# Fitting a helical minibinder to a restriction endonuclease S subunit

A phenylalanine, the first of an adjacent pair on one helix, sat at the centre of this site on restriction endonuclease subunit S from Streptococcus suis. Both helices of a 63-residue minibinder leaned on it. All structures and binding effects here came from a prediction model, so treat them as plausible guesses rather than measurements.

Target: MGEIEREILNPQLSPSNLFEEYSMPAFDMDRRPAYVLGKDMLSTRFKIQRSSLLINKLNVRHRRIWLVDAPSENAICSSEFLPFVSGVVNLEFLKAFFLSDETTKKMEELSTGTSNSQNRVSPKDIINFKIPLPTLPEQEAIGSFFSDLDQLITLHQRK

Starting binder: DKEERKIIIKYFKFLYKYRIKELEELAEKSGDVDLEEQIKKQKKRYEEIMKFLIKEEKKEEKQ

Co-folded model of the target and the binder:
């Protein structure tokens, strides 16, 4: 279905380069990458070479899922993200099914109401989890639809 | 397969309901006529996608 791309990059080896950094603080602030000089980043990052779904490694409190479409050549992300790439799954569709913690909780309540015992999600659990896949045209339609809805919500929120 | 199709339809419906409800609340609060029109357009789009998903479910049931 896909794979996790972990191409390690040390930004301090290119100290004057301006990187487009997808970090946890940037996600929390406004879902926009920050532009940071290589010299200003203490630890290694992952290089984002192609459209990727960035999935935070583990967070029992809140899941961060960030679609990077058409990344620039200087795009990198925090090593706390797992960059998921696929040539066979539409990433907008996949993002729609990896919901905010709020929506995920409600879906579990609707289906069974008994799933609290499994509150930890690991990278391997994500890769090995069998996700129901509609056809590629259906994935595109669903992914595009929710992307447009989420954009409308963001645009019209007062905060 | 048939069980996967049912799960997809269920999740699509559930995710849609929460997003459209949020949009309706935003439109009601603001009185934004353009947002109201967009909500109508997106509801129609949802119905079209759902119709397609249900049509594919019937094909899979015959297999």
């Amino acid at each position: 279905m896909g794979e996790i791309e972990r191409e390690i990059l040390n930004p301090q080896l290119s100290p004057s380069n301006l990187f487009e950094e997808y970090s946890m603080p940037a996600f929390d602030m406004d879902r926009r990458p920050a532009y940071v000089l290589g010299k200003d980043m203490l630890s290694t990052r992952f290089k984002i070479q192609r459209s990727s779904l960035l999935i935070n490694k583990l967070n029992v409190r809140h899941r961060r899922i960030w679609l990077v479409d058409a990344p620039s050549e200087n795009a990198i992300c925090s090593s706390e993200f797992l960059p998921f790439v696929s040539g066979v799954v539409n990433l907008e569709f996949l993002k729609a099914f990896f919901l905010s913690d709020e929506t995920t909780k409600k879906m579990e309540e609707l289906s069974t109401g008994t799933s609290n015992s499994q509150n930890r999600v690991s990278p391997k659990d994500i890769i090995n989890f069998k996700i129901p896949l509609p056809t590629l045209p259906e994935q595109e339609a669903i992914g595009s639809f929710f992307s447009d809805l989420d954009q409308l919500i963001t645009l019209h929120q007062r905060k | 397969d048939k069980e996967e199709r049912k799960i997809i339809i269920k999740y699509f419906k559930f995710l849609y309901k929460y997003r459209i409800k949020e949009l309706e609340e935003l439109a009601e609060k603001s009185g934004d006529v353009d947002l109201e029109e967009q909500i109508k357009k997106q509801k129609k789009r949802y119905e079209e996608i759902m119709k397609f998903l249900i049509k594919e479910e019937k094909k899979e049931e015959k297999q």

That central residue was the target's Phe145, next to Phe146. Below, residues numbered up to 63 are the binder's, and higher numbers are the target's. Each candidate was built on and compared with the baseline, meaning the best design up to that point.

## Around the central aromatic patch

The first candidate, F14A, removed a helix 1 ring that only grazed the target's Leu110. With this mutation, the binder was predicted to bind more avidly, and it became the baseline. Ala14 had no lasting contact, while Leu15 gained Ala96, Ile7 lost Pro132, and Arg19 stopped packing against Asp150. Removing a bulky, underused side chain may have let the helix settle differently.

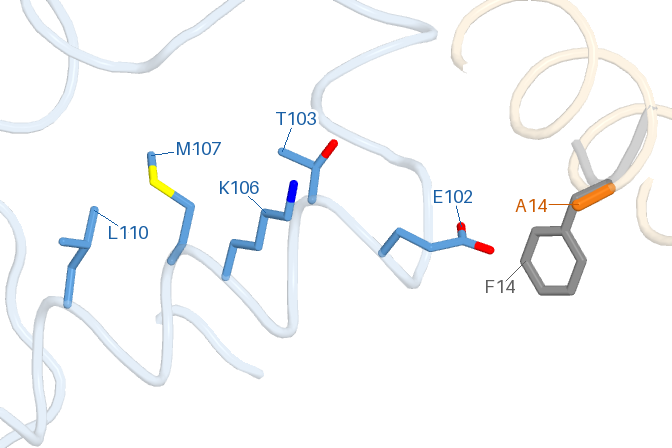
F14A, with the old side chain in gray, the new one in orange, and target residues including Lys106, Met107 and Leu110 in blue. Throughout, dashed lines are the polar contacts of just the one model drawn; the text goes by what most predictions agree on, which may be fewer bonds.

Y16E replaced a tyrosine lying against the target's Phe145 and Phe146. Binding held steady, per the model, so Tyr16 stayed. Glu16 touched both rings, presumably through its methylene groups, which suggested that this contact did not require an aromatic side chain.

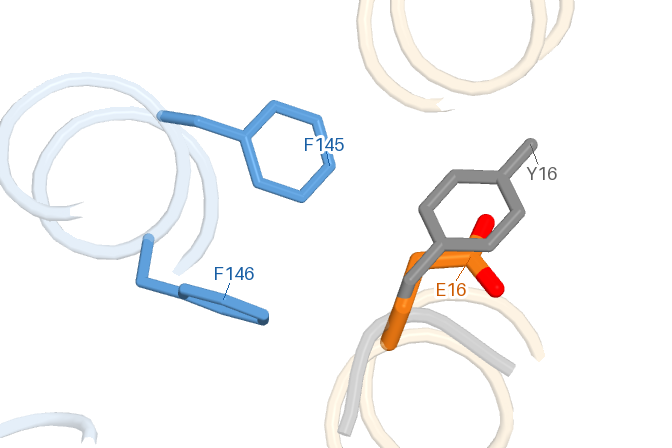
Y16E beside target Phe145 and Phe146.

L53W enlarged a helix 2 leucine that touched the target's Glu138 and Ile142. The variant's predicted affinity stayed level with the baseline, and it was not kept. Trp53 retained Ile142 and exchanged Glu138 for Pro134, apparently an even trade.

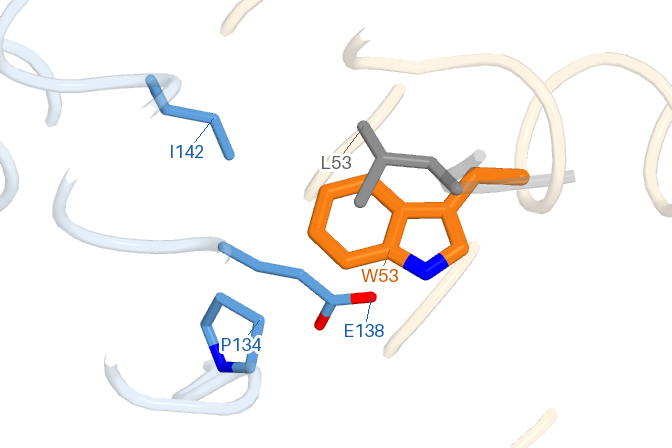
L53W with target Pro134, Glu138 and Ile142.

## The edge at His156 and Gln157

D32E lengthened a binder loop residue that scarcely reached the target's His156. Once it was in the sequence, computed affinity was unchanged, as was the baseline. Glu32 hydrogen-bonded to His156, but such a peripheral bond may gain little over bonding to water.

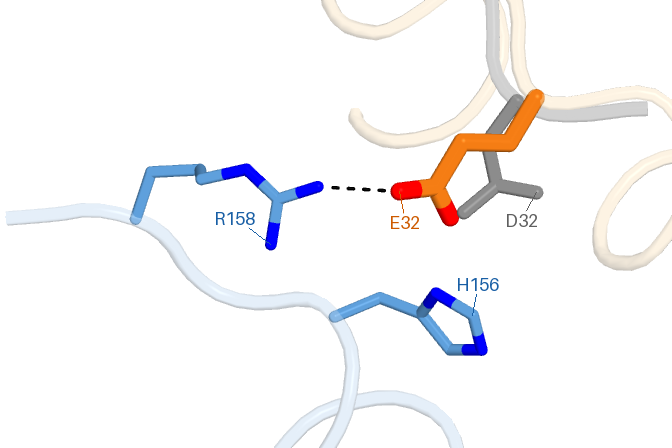
D32E near target His156 and Arg158.

L35T changed a helix 2 leucine resting on the same histidine. The binder was expected to bind just as before, and Leu35 remained. Thr35 kept the packing and added a hydrogen bond to His156, perhaps making up for its smaller nonpolar surface.

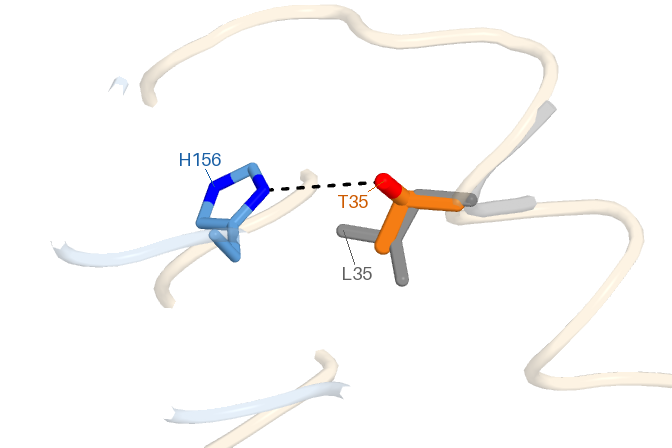
L35T next to target His156.

Next came L26F, at a helix 1 position touching the target's Ile153 and Gln157. Modelled binding held steady, and the mutation was dropped. Phe26 reached His156 as well, but extra bulk seemed to be worth little at this edge.

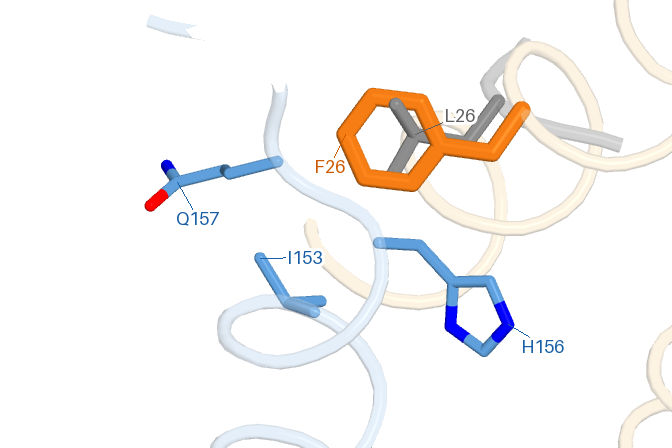
L26F with target Ile153, His156 and Gln157.

E22D shortened a glutamate that lay against the target's Ile153 and hydrogen-bonded to Gln157. Predicted affinity stayed level, so the baseline kept Glu22. Asp22 lost the bond and only brushed Ile153. Either those contacts mattered little, or new ones elsewhere (Ile7 with Pro132, Leu15 with Ser100) compensated.

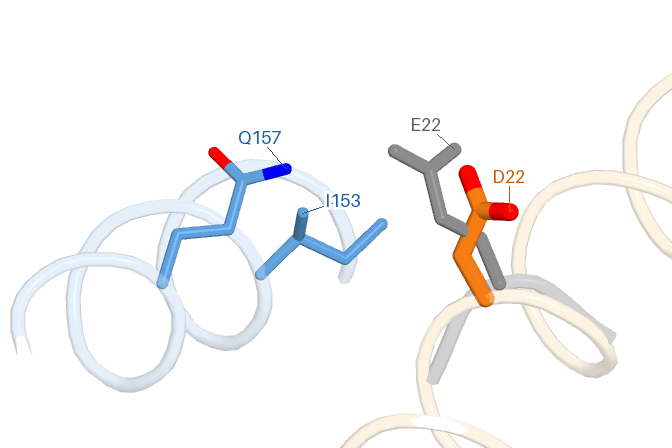
E22D near target Ile153 and Gln157.

## The hydrophobic core and the Pro134 loop

F12M+L35Q+Y46H altered three binder residues: Phe12 on the target's Ile142, Phe145 and Phe146, Leu35 on His156, and Tyr46 on Phe145. Once these were in, predicted affinity was far lower, and the candidate was discarded. The model could not place the binder reliably, leaving no new contacts to interpret. Replacing two large rings at the hydrophobic centre was a plausible cause, although no single mutation could be blamed.

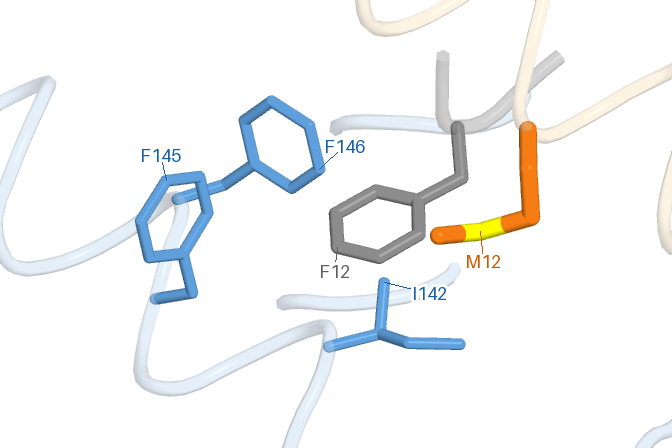
F12M with target Ile142, Phe145 and Phe146.

R5Y replaced an arginine, early in helix 1, that formed a salt bridge with the target's Glu138. With tyrosine there, the binder was predicted to bind more avidly, and R5Y joined F14A in the baseline. Tyr5 hydrogen-bonded to Glu138 and packed against both it and Pro134, while Ile7 regained Pro132. The ring probably helped by covering the proline while keeping a polar link, even though binder Glu56 now sat near the like-charged Glu138.

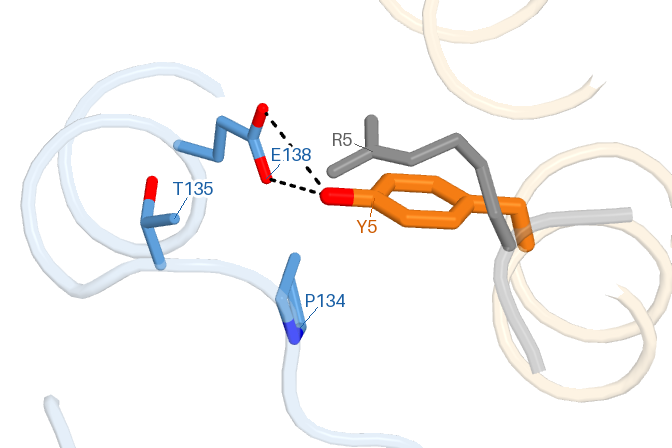
R5Y beside target Pro134, Thr135 and Glu138.

L15M was tried where leucine nestled against the target's Ala96, Leu99 and Phe146. Binding dropped, per the model, so Leu15 stayed. Met15 exchanged Leu99 for Ser100. Binder Phe12, which in this baseline reached Phe93, Ala96 and Phe97, lost them and touched Phe145 instead. Branched leucine may have supported that neighbouring ring better than flexible methionine.

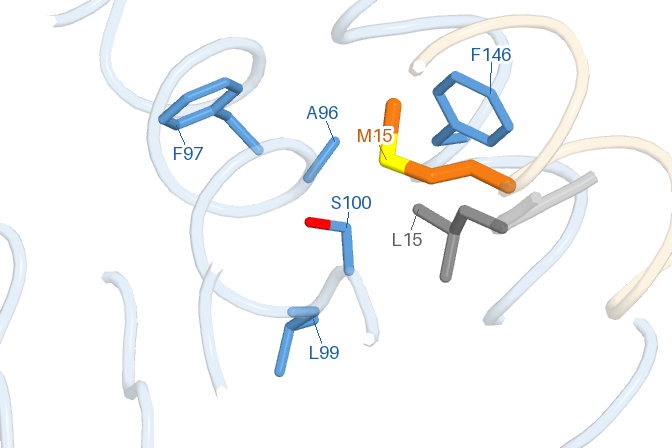
L15M among target Ala96, Phe97, Leu99, Ser100 and Phe146.

## Along the target helix from Glu138 to Gln157

In E4I+Y5R+L23F, the outgoing residues were Glu4 on the target's Pro132, Tyr5 on Pro134 and Glu138, and Leu23 on Leu152 and Ile153. Predicted affinity sank below the baseline, and the set was rejected. Ile4 still touched Pro132, Phe23 added Leu149, and Arg5 restored the salt bridge but gave up Pro134. Undoing R5Y was the likeliest cause, given its earlier effect alone, though the other mutations were never tested separately.

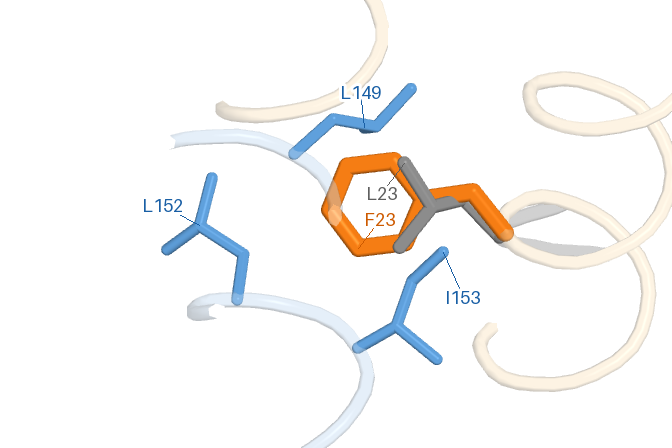
L23F with target Leu149, Leu152 and Ile153.

R19N removed an arginine that stretched over the target's Leu149, Asp150 and Ile153 and formed a salt bridge with Asp150. Once it was made, computed affinity was unchanged, and Arg19 was retained. Asn19 touched only Ile153. The contacts did not explain why that loss cost so little.

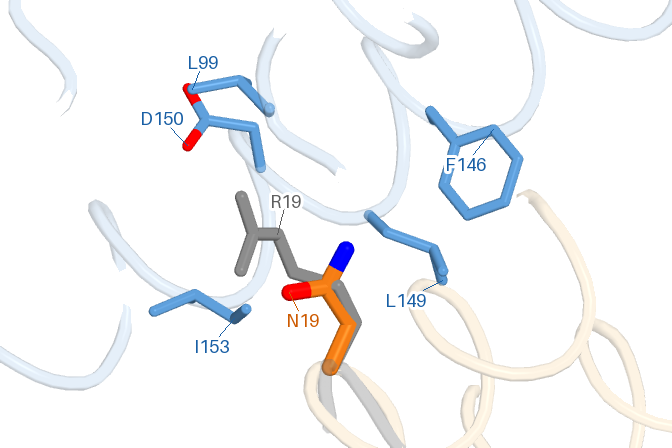
R19N with target residues including Leu149, Asp150 and Ile153.

Y16A+Y18M+S30A changed Tyr16 on the target's phenylalanine pair, Tyr18, then hydrogen-bonded to Asp101, and Ser30, which had no regular partner. This binder was expected to bind less avidly and was set aside. Ala16 still touched both rings, Met18 made no stable contact, and Ala30 only skimmed Lys159. Binder Phe12 again left Phe93, Ala96 and Phe97 for Phe145. That shift, the smaller side chain at position 16 or the lost hydrogen bond could each have contributed.

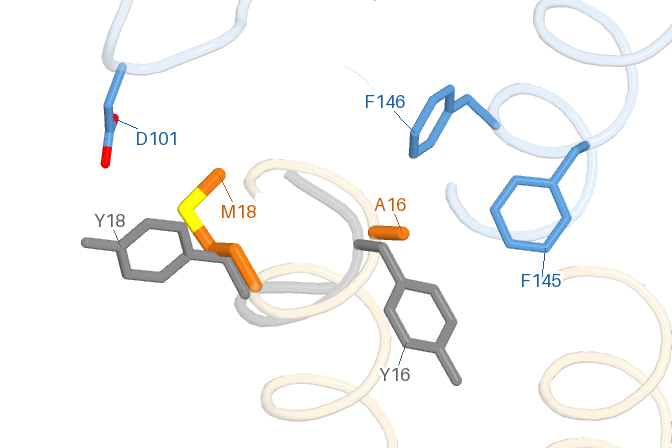
Y16A and Y18M with target Asp101, Phe145 and Phe146.

Q38A trimmed a helix 2 glutamine resting on the target's Leu152. Binding held steady in the model, and the baseline stood. Ala38 still reached Leu152, suggesting that the amide added little.

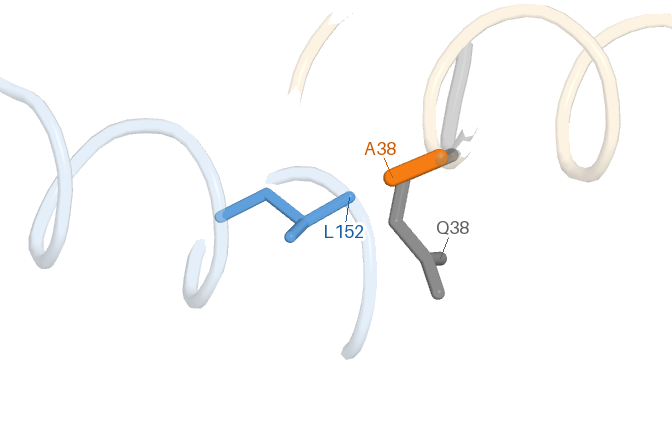
Q38A beside target Leu152.

E22K reversed the charge of the glutamate that touched the target's Ile153 and bonded to Gln157. Predicted affinity stayed level, and the mutation was not carried forward. Lys22 kept Ile153 but lost the hydrogen bond, which, as with E22D, looked dispensable.

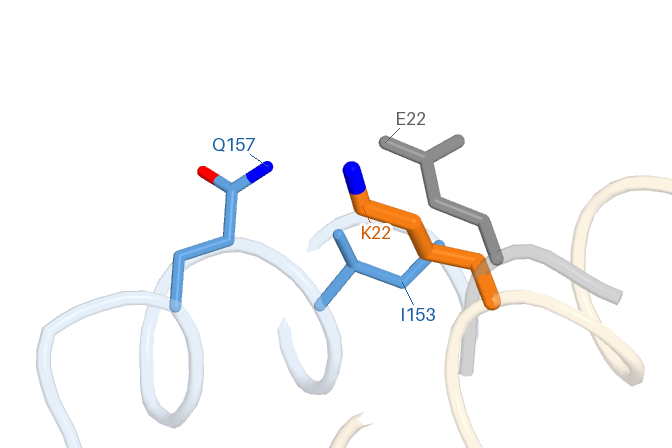
E22K near target Ile153 and Gln157.

## The charged rim at Glu102 and Lys106

K10R+Y11R+F52M replaced Lys10, which hardly reached the target's Glu102, Tyr11, which lay on Phe97, Ser100 and Glu102, and Phe52, which touched Glu138. Once these were in, predicted affinity was higher, and all three entered the baseline. Both arginines formed salt bridges with Glu102. Arg11 also hydrogen-bonded to Thr103 and packed against Phe97 and Lys106, despite sharing the lysine's charge, while Met52 kept Glu138. The new polar network was a plausible source of the gain, but no mutation was isolated.

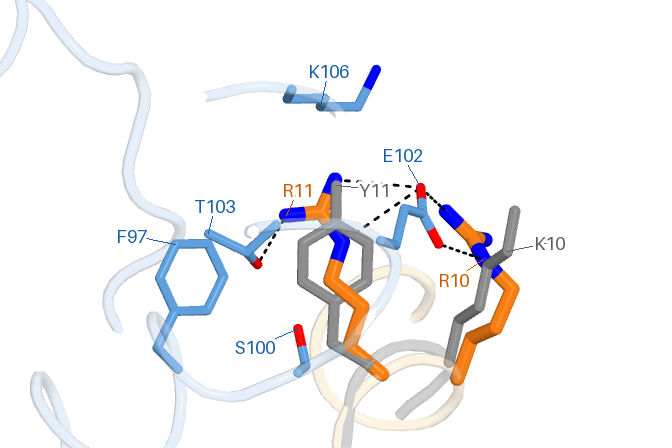
Y11R and K10R with target Phe97, Ser100, Glu102, Thr103 and Lys106.

I7E put an acid in place of an isoleucine resting on the target's Pro132. The binder was predicted to bind less avidly, so Ile7 stayed. Glu7 kept Pro132 and formed a salt bridge with Lys106, but also sat close to Glu102. Binder Arg11 stopped packing against Lys106, and Phe12 lost Phe93 and Ala96 while gaining Phe145. Repulsion and disturbed packing probably outweighed the new charge pair.

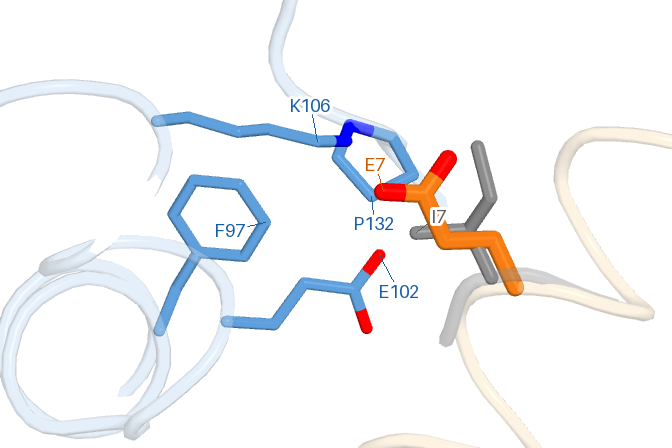
I7E among target Phe97, Glu102, Lys106 and Pro132.

## The interface as a whole

The best design was the K10R+Y11R+F52M candidate, which also carried F14A and R5Y. It was predicted to bind far better than the starting binder, with a confidently modelled interface.

Final binder: DKEEYKIIIRRFKALYKYRIKELEELAEKSGDVDLEEQIKKQKKRYEEIMKMLIKEEKKEEKQ

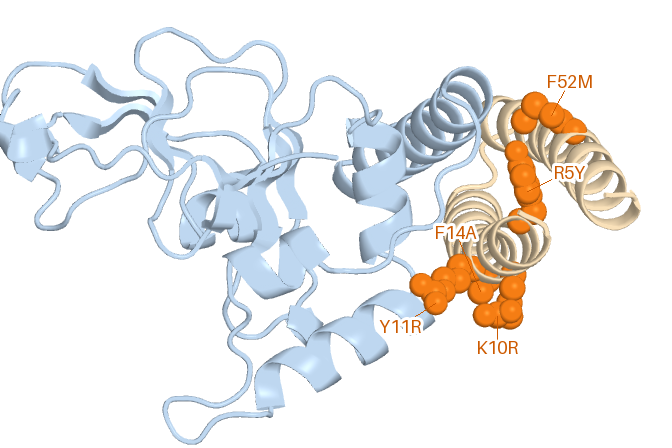
The final complex, with the target in pale blue, the binder in pale orange, and side chains that differ from the start as orange spheres.

The predictions favored a hydrophobic centre: binder Phe12 against the target's Phe93, Ala96, Phe97, Ile142 and Phe146, leucine at position 15, and Tyr16, Tyr46 and Ile49 over Phe145. Position 16 also accepted glutamate, and position 14 did better with alanine than phenylalanine. Near the target's Pro132 and Pro134, they favored tyrosine at binder position 5 and nonpolar isoleucine at 7. Arginines at 10 and 11, introduced together with Met52, appeared to suit the target's Glu102.

Toward the target's Asp150, His156 and Gln157, adding or removing single polar contacts made little predicted difference. The changes to avoid were an acid at position 7 beside Glu102, methionine at 15 and, on the evidence of combined mutations only, stripping the large rings from 12 and 46 or from 16 and 18. Several candidates with weaker predicted binding drew Phe12 away from Phe93 and Ala96, so the predictions seemed to favor neighbours that left that ring in place.